Target: a LytR/AlgR family response regulator transcription factor from Bacillus.

Target sequence: MNKLKVMILESDISDLYRLVNLVNSISELELVFATTRAEELLKEINTNKFDIAILDLSISNTYGFEVAEFLTINYPNVKIIFISSYIEFGIRAYKYYPEDYLVKPINVFRLNQTVKRIMSHAFNFYKSKKIVIKNKGLSKFIDIEDINYIEKKKDNTKIHLVNEEIIGAPGA

Starting nanobody (VHH), numbered sequentially along the chain: EVQLVESGGGLVQAGESLRLSCAASGSISNIFSYGWYRQPPGKQREGVAAIFRDDDTHYAESVKGRFAISKANAKNTVYLQMNSLRPEDTAVYYCKVRKNFKDYWGQGTQVTVSS

Backbone model:
């Protein structure tokens, strides 16, 4: 099972350690990087693949919103989870289409609910990258990334895979 | 580089008002946010108000309803209107600009509120 890779930006060191422990307690997650400084996170974003960004928000530090803006523009597939002690940031946070906005203190059940929702969407996206070929009453699933090119003849379509395998599809 | 010049500080009586100004110059395109911060005597610097480039505003709980942040884009200037001032508002007030994940700070302006 592929784990979701997580990066954390949390300006309070005590809360950062709490988040690290929470993330490490969830088997579906793999912590990639955790920091109190936005500059360090941005370097890791540009050099490592990851699936989830957990971002702290406060009035004294607007780094979380700036990182969220950067992610929505440059890494739109990354899922954003905001955390904050302040409910009033929720309206502004919505503009970044986050998966969740969690109010501190954060409990593992709330975080786990969000992770399970993200996992459900990831599985559906993975499955939607496949096409179904029906031939002689059998169904075969082909990953779109495995298709090299498609050759069309009168009554037959031949799908050439990148591994040089050829799959016939009547009619289509 | 962004350069910031604050003005408008001074000595006032409790209940009075002041308006702080912060003029930004230099490389001022794509500013993410402006902020006002303050450092009371013997205390750490704390956030007071922020305004984002889309004009959304946020305030510390201690100043809500009394302070208002605004900006004049044509002048590249951000303002802090401070009403109903209290002695505990006494501090050095700093303007901050956030651009390209970097903070730029002004030199600060003193606000003193006497009882």
């Amino acid at each position: 099972m592929n784990k979701l890779k997580v990066m954390i930006l949390e300006s309070d060191i005590s809360d950062l350690y709490r988040l690290v422990n929470l993330v490490n307690s969830i088997s579906e997650l793999e912590l990639v990087f955790a920091t109190t400084r936005a500059e360090e996170l941005l370097k890791e974003i540009n050099t490592n693949k990851f699936d989830i960004a957990i971002l702290d928000l406060s009035i004294s530090n607007t780094y979380g919103f700036e990182v969220a803006e950067f992610l929505t523009i440059n890494y739109p597939n990354v899922k954003i989870i905001f955390i904050s002690s302040y409910i009033e940031f929720g309206i502004r946070a919505y503009k970044y289409y986050p998966e969740d906005y969690l109010v501190k203190p954060i409990n593992v059940f709330r975080l786990n609910q969000t992770v399970k929702r993200i996992m459900s969407h990831a599985f559906n996206f993975y499955k939607s990258k496949k096409i179904v070929i029906k031939n002689k009453g059998l169904s075969k699933f082909i990953d779109i990334e495995d298709i090299n090119y498609i050759e069309k003849k009168k009554d037959n379509t031949k799908i050439h895979l990148v591994n040089e395998e050829i799959i016939g599809a009547p009619g289509a | 580089e962004v350069q910031l010049v604050e003005s408008g500080g001074g000595l006032v009586q409790a209940g009075e008002s002041l308006r702080l100004s912060c003029a930004a110059s230099g490389s001022i395109s794509n500013i993410f946010s402006y902020g006002w911060y303050r450092q009371p005597p013997g205390k750490q610097r704390e956030g007071v108000a922020a305004i984002f480039r889309d004009d959304d505003t946020h305030y510390a709980e201690s100043v809500k309803g009394r302070f208002a942040i605004s900006k004049a884009n044509a002048k590249n200037t951000v303002y802090l209107q401070m009403n109903s001032l209290r002695p505990e508002d006494t501090a050095v007030y700093y303007c901050k600009v956030r651009k390209n994940f970097k903070d730029y700070w002004g030199q600060g302006t003193q606000v003193t509120v006497s009882s």

Nothing here is measured at the bench: all structures and binding effects are computational predictions.

Relative to the starting design, F32W in the binder's CDR1 is predicted to bind worse. The mutation enlarges a phenyl ring to an indole. Neither version settles into a reliable position on the target, so contacts cannot explain the difference. The starting design remains the incumbent.

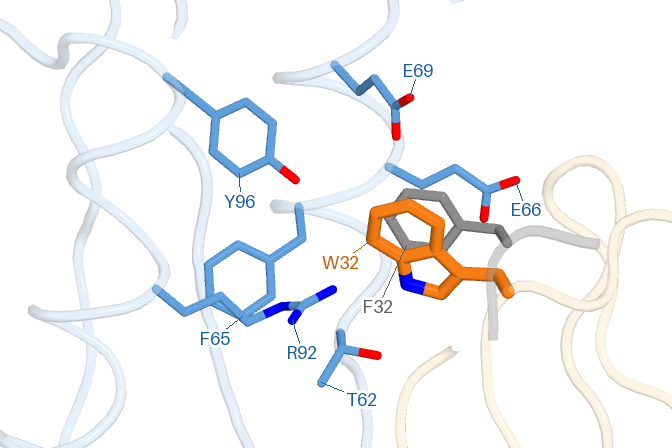
F32W near target F65, E66, E69 and Y96, with the old side chain gray, the new one orange and target residues blue. In every panel, a dashed line is a polar contact in that particular model; only those that persist from model to model count as bonds in the text.

Computed for F52D in CDR2: weaker binding to the target. An aromatic side chain gives way to a short, acidic one. Placement is again uncertain before and after, so the loss cannot be traced to a particular contact. F52 stays.

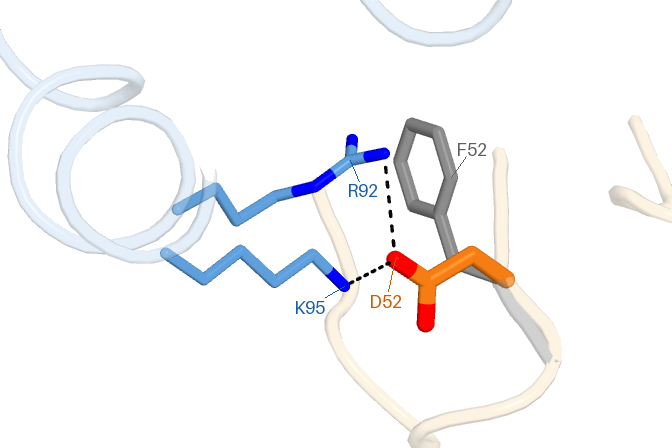
F52D with target R92 and K95, the old binder laid onto the new pose.

For D103E in CDR3, predicted affinity is improved. The mutation keeps the negative charge and extends it by one methylene. The binder, previously without a reliable placement, now takes up a defined one in which E103 grazes target Y63. Extra reach may help, although so light a touch hardly accounts for the change. This variant becomes the incumbent.

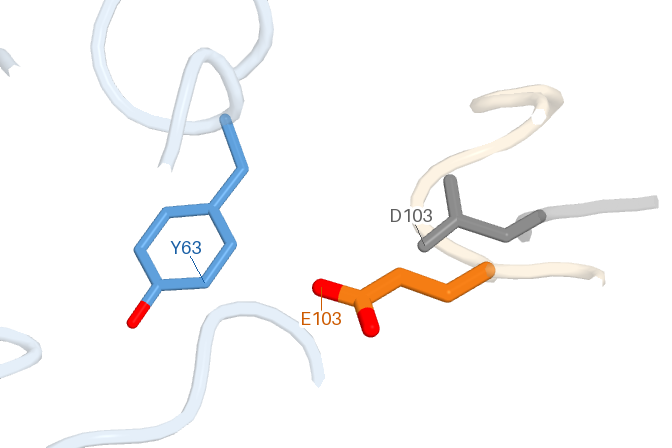
D103E beside target Y63.

Against the new incumbent, F32V in CDR1 is expected to bind far worse. The binder's F32 lies against target F65, E66 and E69, along one helix. With valine in its place, the model no longer positions the binder with confidence. A short, branched side chain presumably cannot cover the surface that the ring does, and F32 is retained.

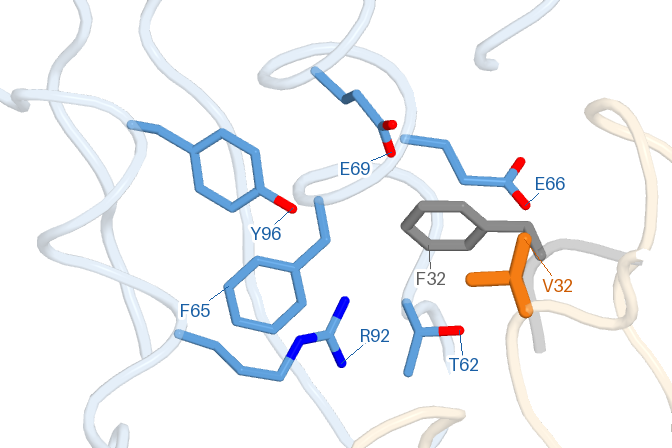
F32V near target F65, E66 and E69.

H58F in CDR2 is computed to give tighter binding to the target. The binder's H58 rests on target F89 and R92; phenylalanine keeps both and adds target Y86 and E88. The backbone of neighboring binder Y59 also gains a hydrogen bond to target Y86, while binder F101 loses touch with target V67. A larger, nonpolar ring plausibly suits a patch built from aromatic rings and the aliphatic stems of charged residues. H58F joins D103E in the incumbent.

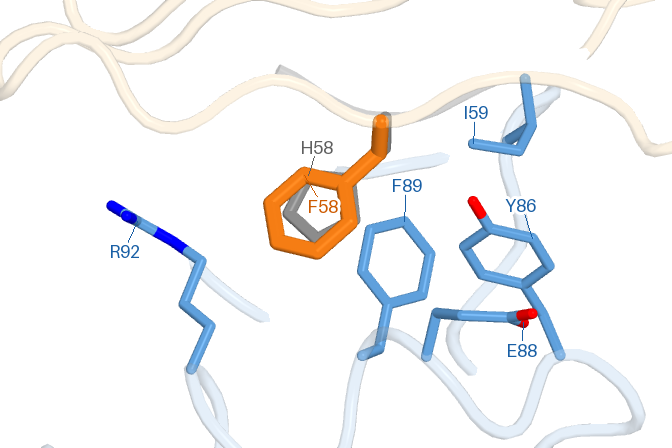
H58F with target Y86, E88, F89 and R92.

With S33L in CDR1, predicted affinity is compromised. Serine only brushes target T62, whereas leucine packs against it, and binder F101 regains target V67. However, binder F58 and Y59 both lose their contacts with target Y86. The branched hydrophobic group may nudge the binder enough that a local gain is paid for in CDR2. S33 stays.

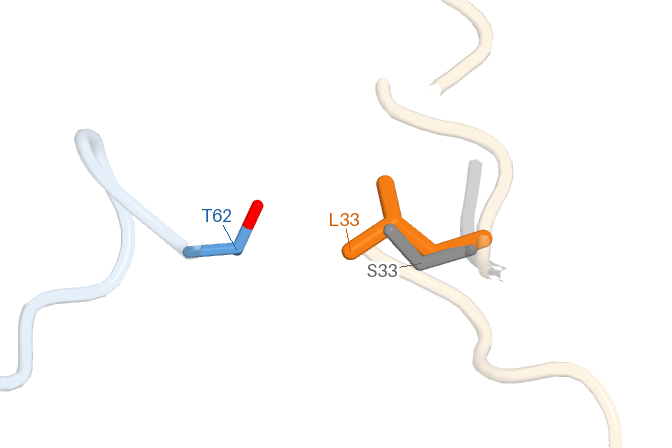
S33L beside target T62.

Relative to the incumbent, F101E in CDR3 is predicted to bind much worse. The binder's F101 nestles against target L42, E66 and F70, and its backbone hydrogen-bonds to E66. The glutamate variant has no dependable placement. The likely cost is the loss of a hydrophobic anchor, perhaps compounded by putting a negative charge beside target E66. F101 is kept.

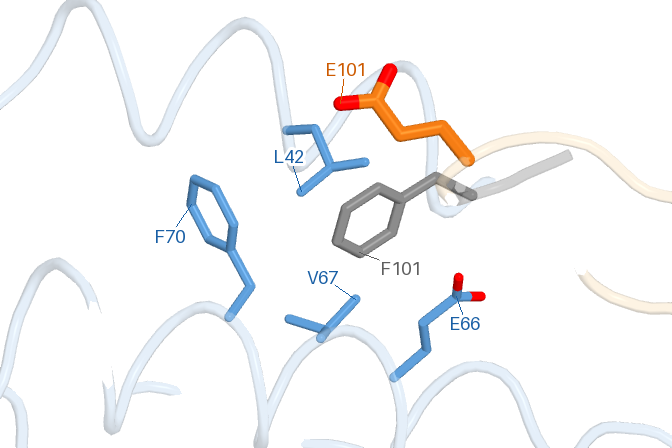
F101E with target L42, E66, V67 and F70, the variant laid onto the earlier design's pose.

Computed for E103M in CDR3: weaker binding to the target. Glutamate's light touch on target Y63 disappears, and methionine finds no lasting partner. Elsewhere, binder Y37 gains a hydrogen bond to the backbone of target S60 and binder F101 reaches target V67, so the contacts do not explain the result well. Since both aspartate and methionine do less well here, length and a polar tip may matter together. E103 stays.

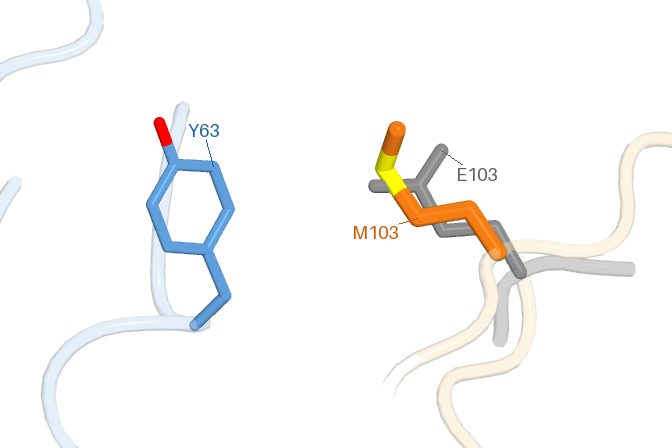
E103M beside target Y63.

For F32Y in CDR1, modelled affinity is compromised. Tyrosine still packs on target F65 and E66, and forms hydrogen bonds to their backbone and to target Y96. It gives up phenylalanine's contact with target E69, however, and binder F58 slips off target E88, although binder F101 picks up target V67. One reading is that accommodating the hydroxyl disturbs a close fit. New hydrogen bonds need not be a net gain, since polar groups must shed water to make them. The incumbent keeps F32.

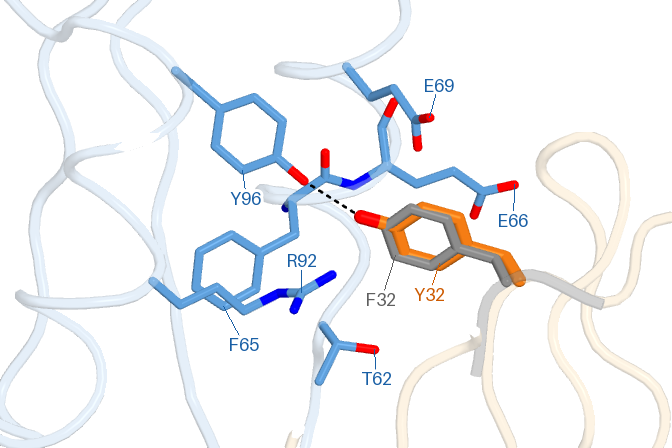
F32Y among target F65, E66, E69 and Y96.

Compared with the incumbent, R98Q in CDR3 is predicted to bind better. The binder's R98 lies on target Y63 and forms a salt bridge with target E66. Glutamine keeps the Y63 packing, hydrogen-bonds to E66, and engages target T62 through packing and hydrogen bonds to both side chain and backbone. Around it, binder S33 gains a hydrogen bond to target T62, binder Y37 gains one to the backbone of target I59, and binder F101 reaches target V67.

The shorter amide, which can both donate and accept hydrogen bonds, seems to let the surfaces fit more closely, and that may be worth more than the salt bridge. R98Q is carried forward with D103E and H58F.

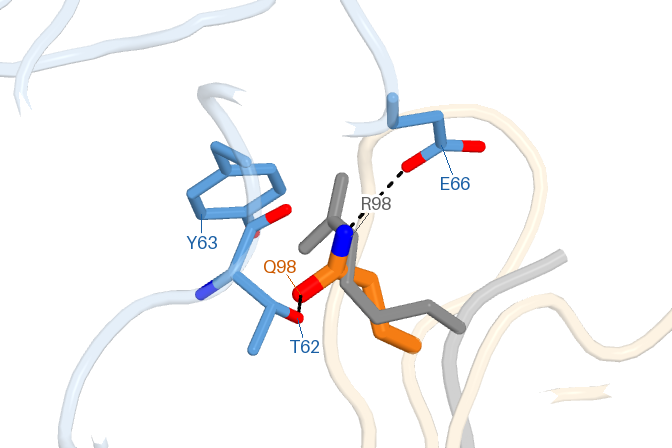
R98Q with target T62, Y63 and E66.

F32L in CDR1 is computed to give much weaker binding to the target. In this incumbent, F32 packs against target F65 and E66; leucine reaches only E66. Hydrophobicity alone is apparently not enough, and the missing ring-to-ring contact with target F65 is a likely cause. F32 stays.

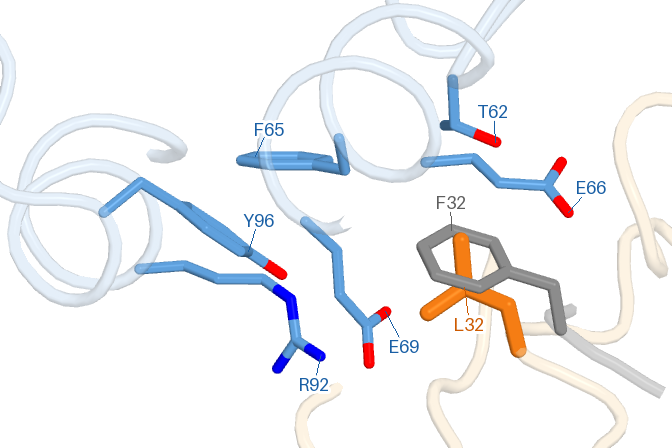
F32L near target F65 and E66.

With F101N in CDR3, predicted affinity is severely compromised. Asparagine preserves the backbone hydrogen bond to target E66 and still touches target L42 and E66, but it loses target V67 and F70. This variant adds no charge and still fares badly, which suggests that losing the large nonpolar ring is the problem shared with F101E. The incumbent is unchanged.

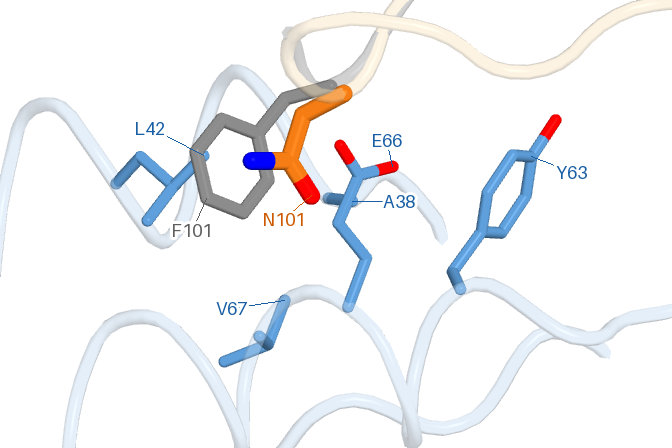
F101N with target L42, E66 and V67, the old binder laid onto the new pose.

Relative to the incumbent, D56Q in CDR2 is expected to bind about the same. Aspartate's salt bridge with target R92 is replaced by a hydrogen bond and packing against the same arginine, while binder E103 loses a hydrogen bond to target Y63. The exchanges appear to balance, so a negative charge seems dispensable here if another polar group engages R92. With no clear gain, D56 is retained.

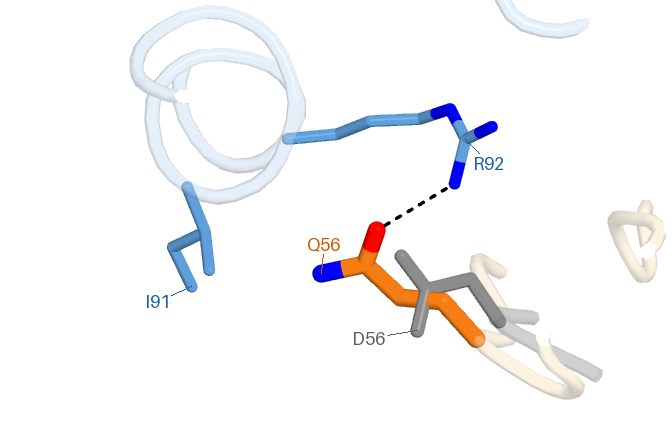
D56Q near target I91 and R92.

Computed for Y59P in CDR2: tighter binding to the target. In the incumbent, the binder's Y59 makes only glancing contact with target I59. Proline instead forms a backbone hydrogen bond to target Y86, in a loop. Having no amide hydrogen, proline must do this through its carbonyl. Tyrosine shows a backbone bond to Y86 in earlier models too, so the rigid proline ring may be steadying an interaction that otherwise comes and goes. Y59P enters the incumbent.

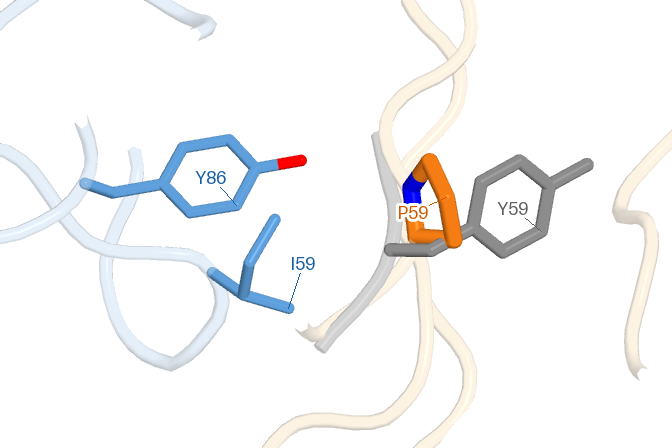
Y59P with target I59 and Y86.

For F32L in CDR1, now on the incumbent carrying P59, predicted affinity is again severely compromised. As before, phenylalanine covers target F65 and E66 while leucine keeps only E66. The change in CDR2 does not appear to relieve the need for this ring, and F32 stays.

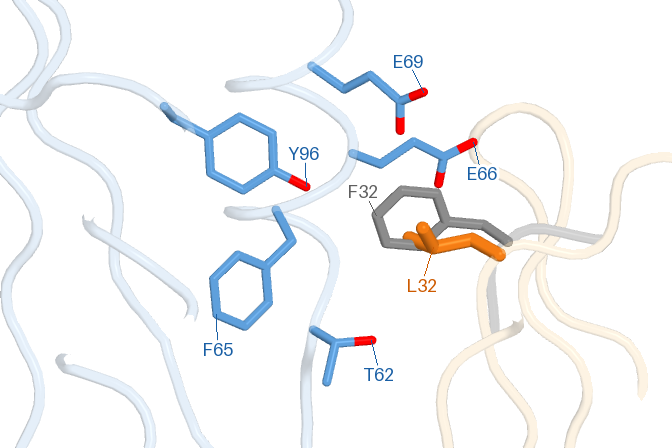
F32L on the P59 background, near target F65 and E66.

Against the incumbent, S33Q in CDR1 is predicted to bind about equally well. Serine's hydrogen bond to target T62 dwindles to a faint touch with glutamine. Binder Y37 and Q98 also lose their hydrogen bonds to the backbone of target I59 and T62, respectively. The contacts do not explain why this costs so little. Together with S33L, the result suggests that a flexible polar side chain is tolerated here more readily than a branched hydrophobic one. S33 is kept.

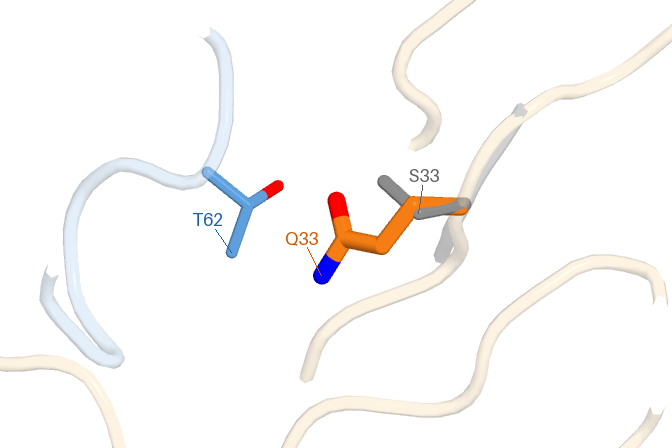
S33Q beside target T62.

The best design overall carries H58F, Y59P, R98Q and D103E. It is predicted to bind far better than the starting nanobody, and its interface is modelled with confidence.

Final sequence: EVQLVESGGGLVQAGESLRLSCAASGSISNIFSYGWYRQPPGKQREGVAAIFRDDDTFPAESVKGRFAISKANAKNTVYLQMNSLRPEDTAVYYCKVQKNFKEYWGQGTQVTVSS

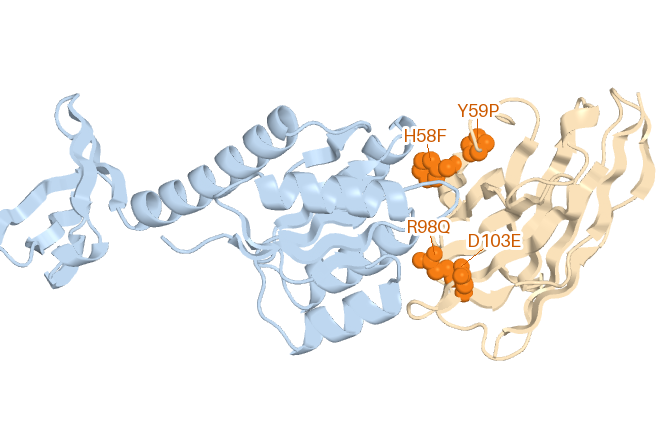
The whole final complex, with the target pale blue, the binder pale orange and the side chains that differ from the start as orange spheres.

For this target, the predictions favor a binder built around phenylalanine rings. Binder F32 covers target F65 and E66, and binder F101 fills the patch formed by target L42, E66, V67 and F70. Both are very sensitive to replacement. In CDR2, F58 suits target Y86, E88, F89 and R92 better than histidine does. Binder F52 lies on target T62, F65, F89 and R92 in the final model, though its only test comes before a reliable placement exists.

Around these rings, the predictions favor well-fitted polar contacts: glutamine at binder position 98 for target T62 and E66, proline at 59 with its backbone facing target Y86, and glutamate at 103 beside target Y63. Position 33 accepts serine or glutamine, and position 56 accepts aspartate or glutamine opposite target R92. The final model also has salt bridges from binder R53 to target E69, binder D54 to target R92 and K95, and binder K64 to target E88, but no variant tests their worth.

The mutations to avoid, on these predictions, are those that shrink, enlarge or hydroxylate the ring at binder position 32, put an acid or small polar group at 101 or aspartate at 52, or place hydrophobic side chains such as leucine at 33 and methionine at 103. An extra hydrogen bond or salt bridge is favored only if the surrounding fit survives it.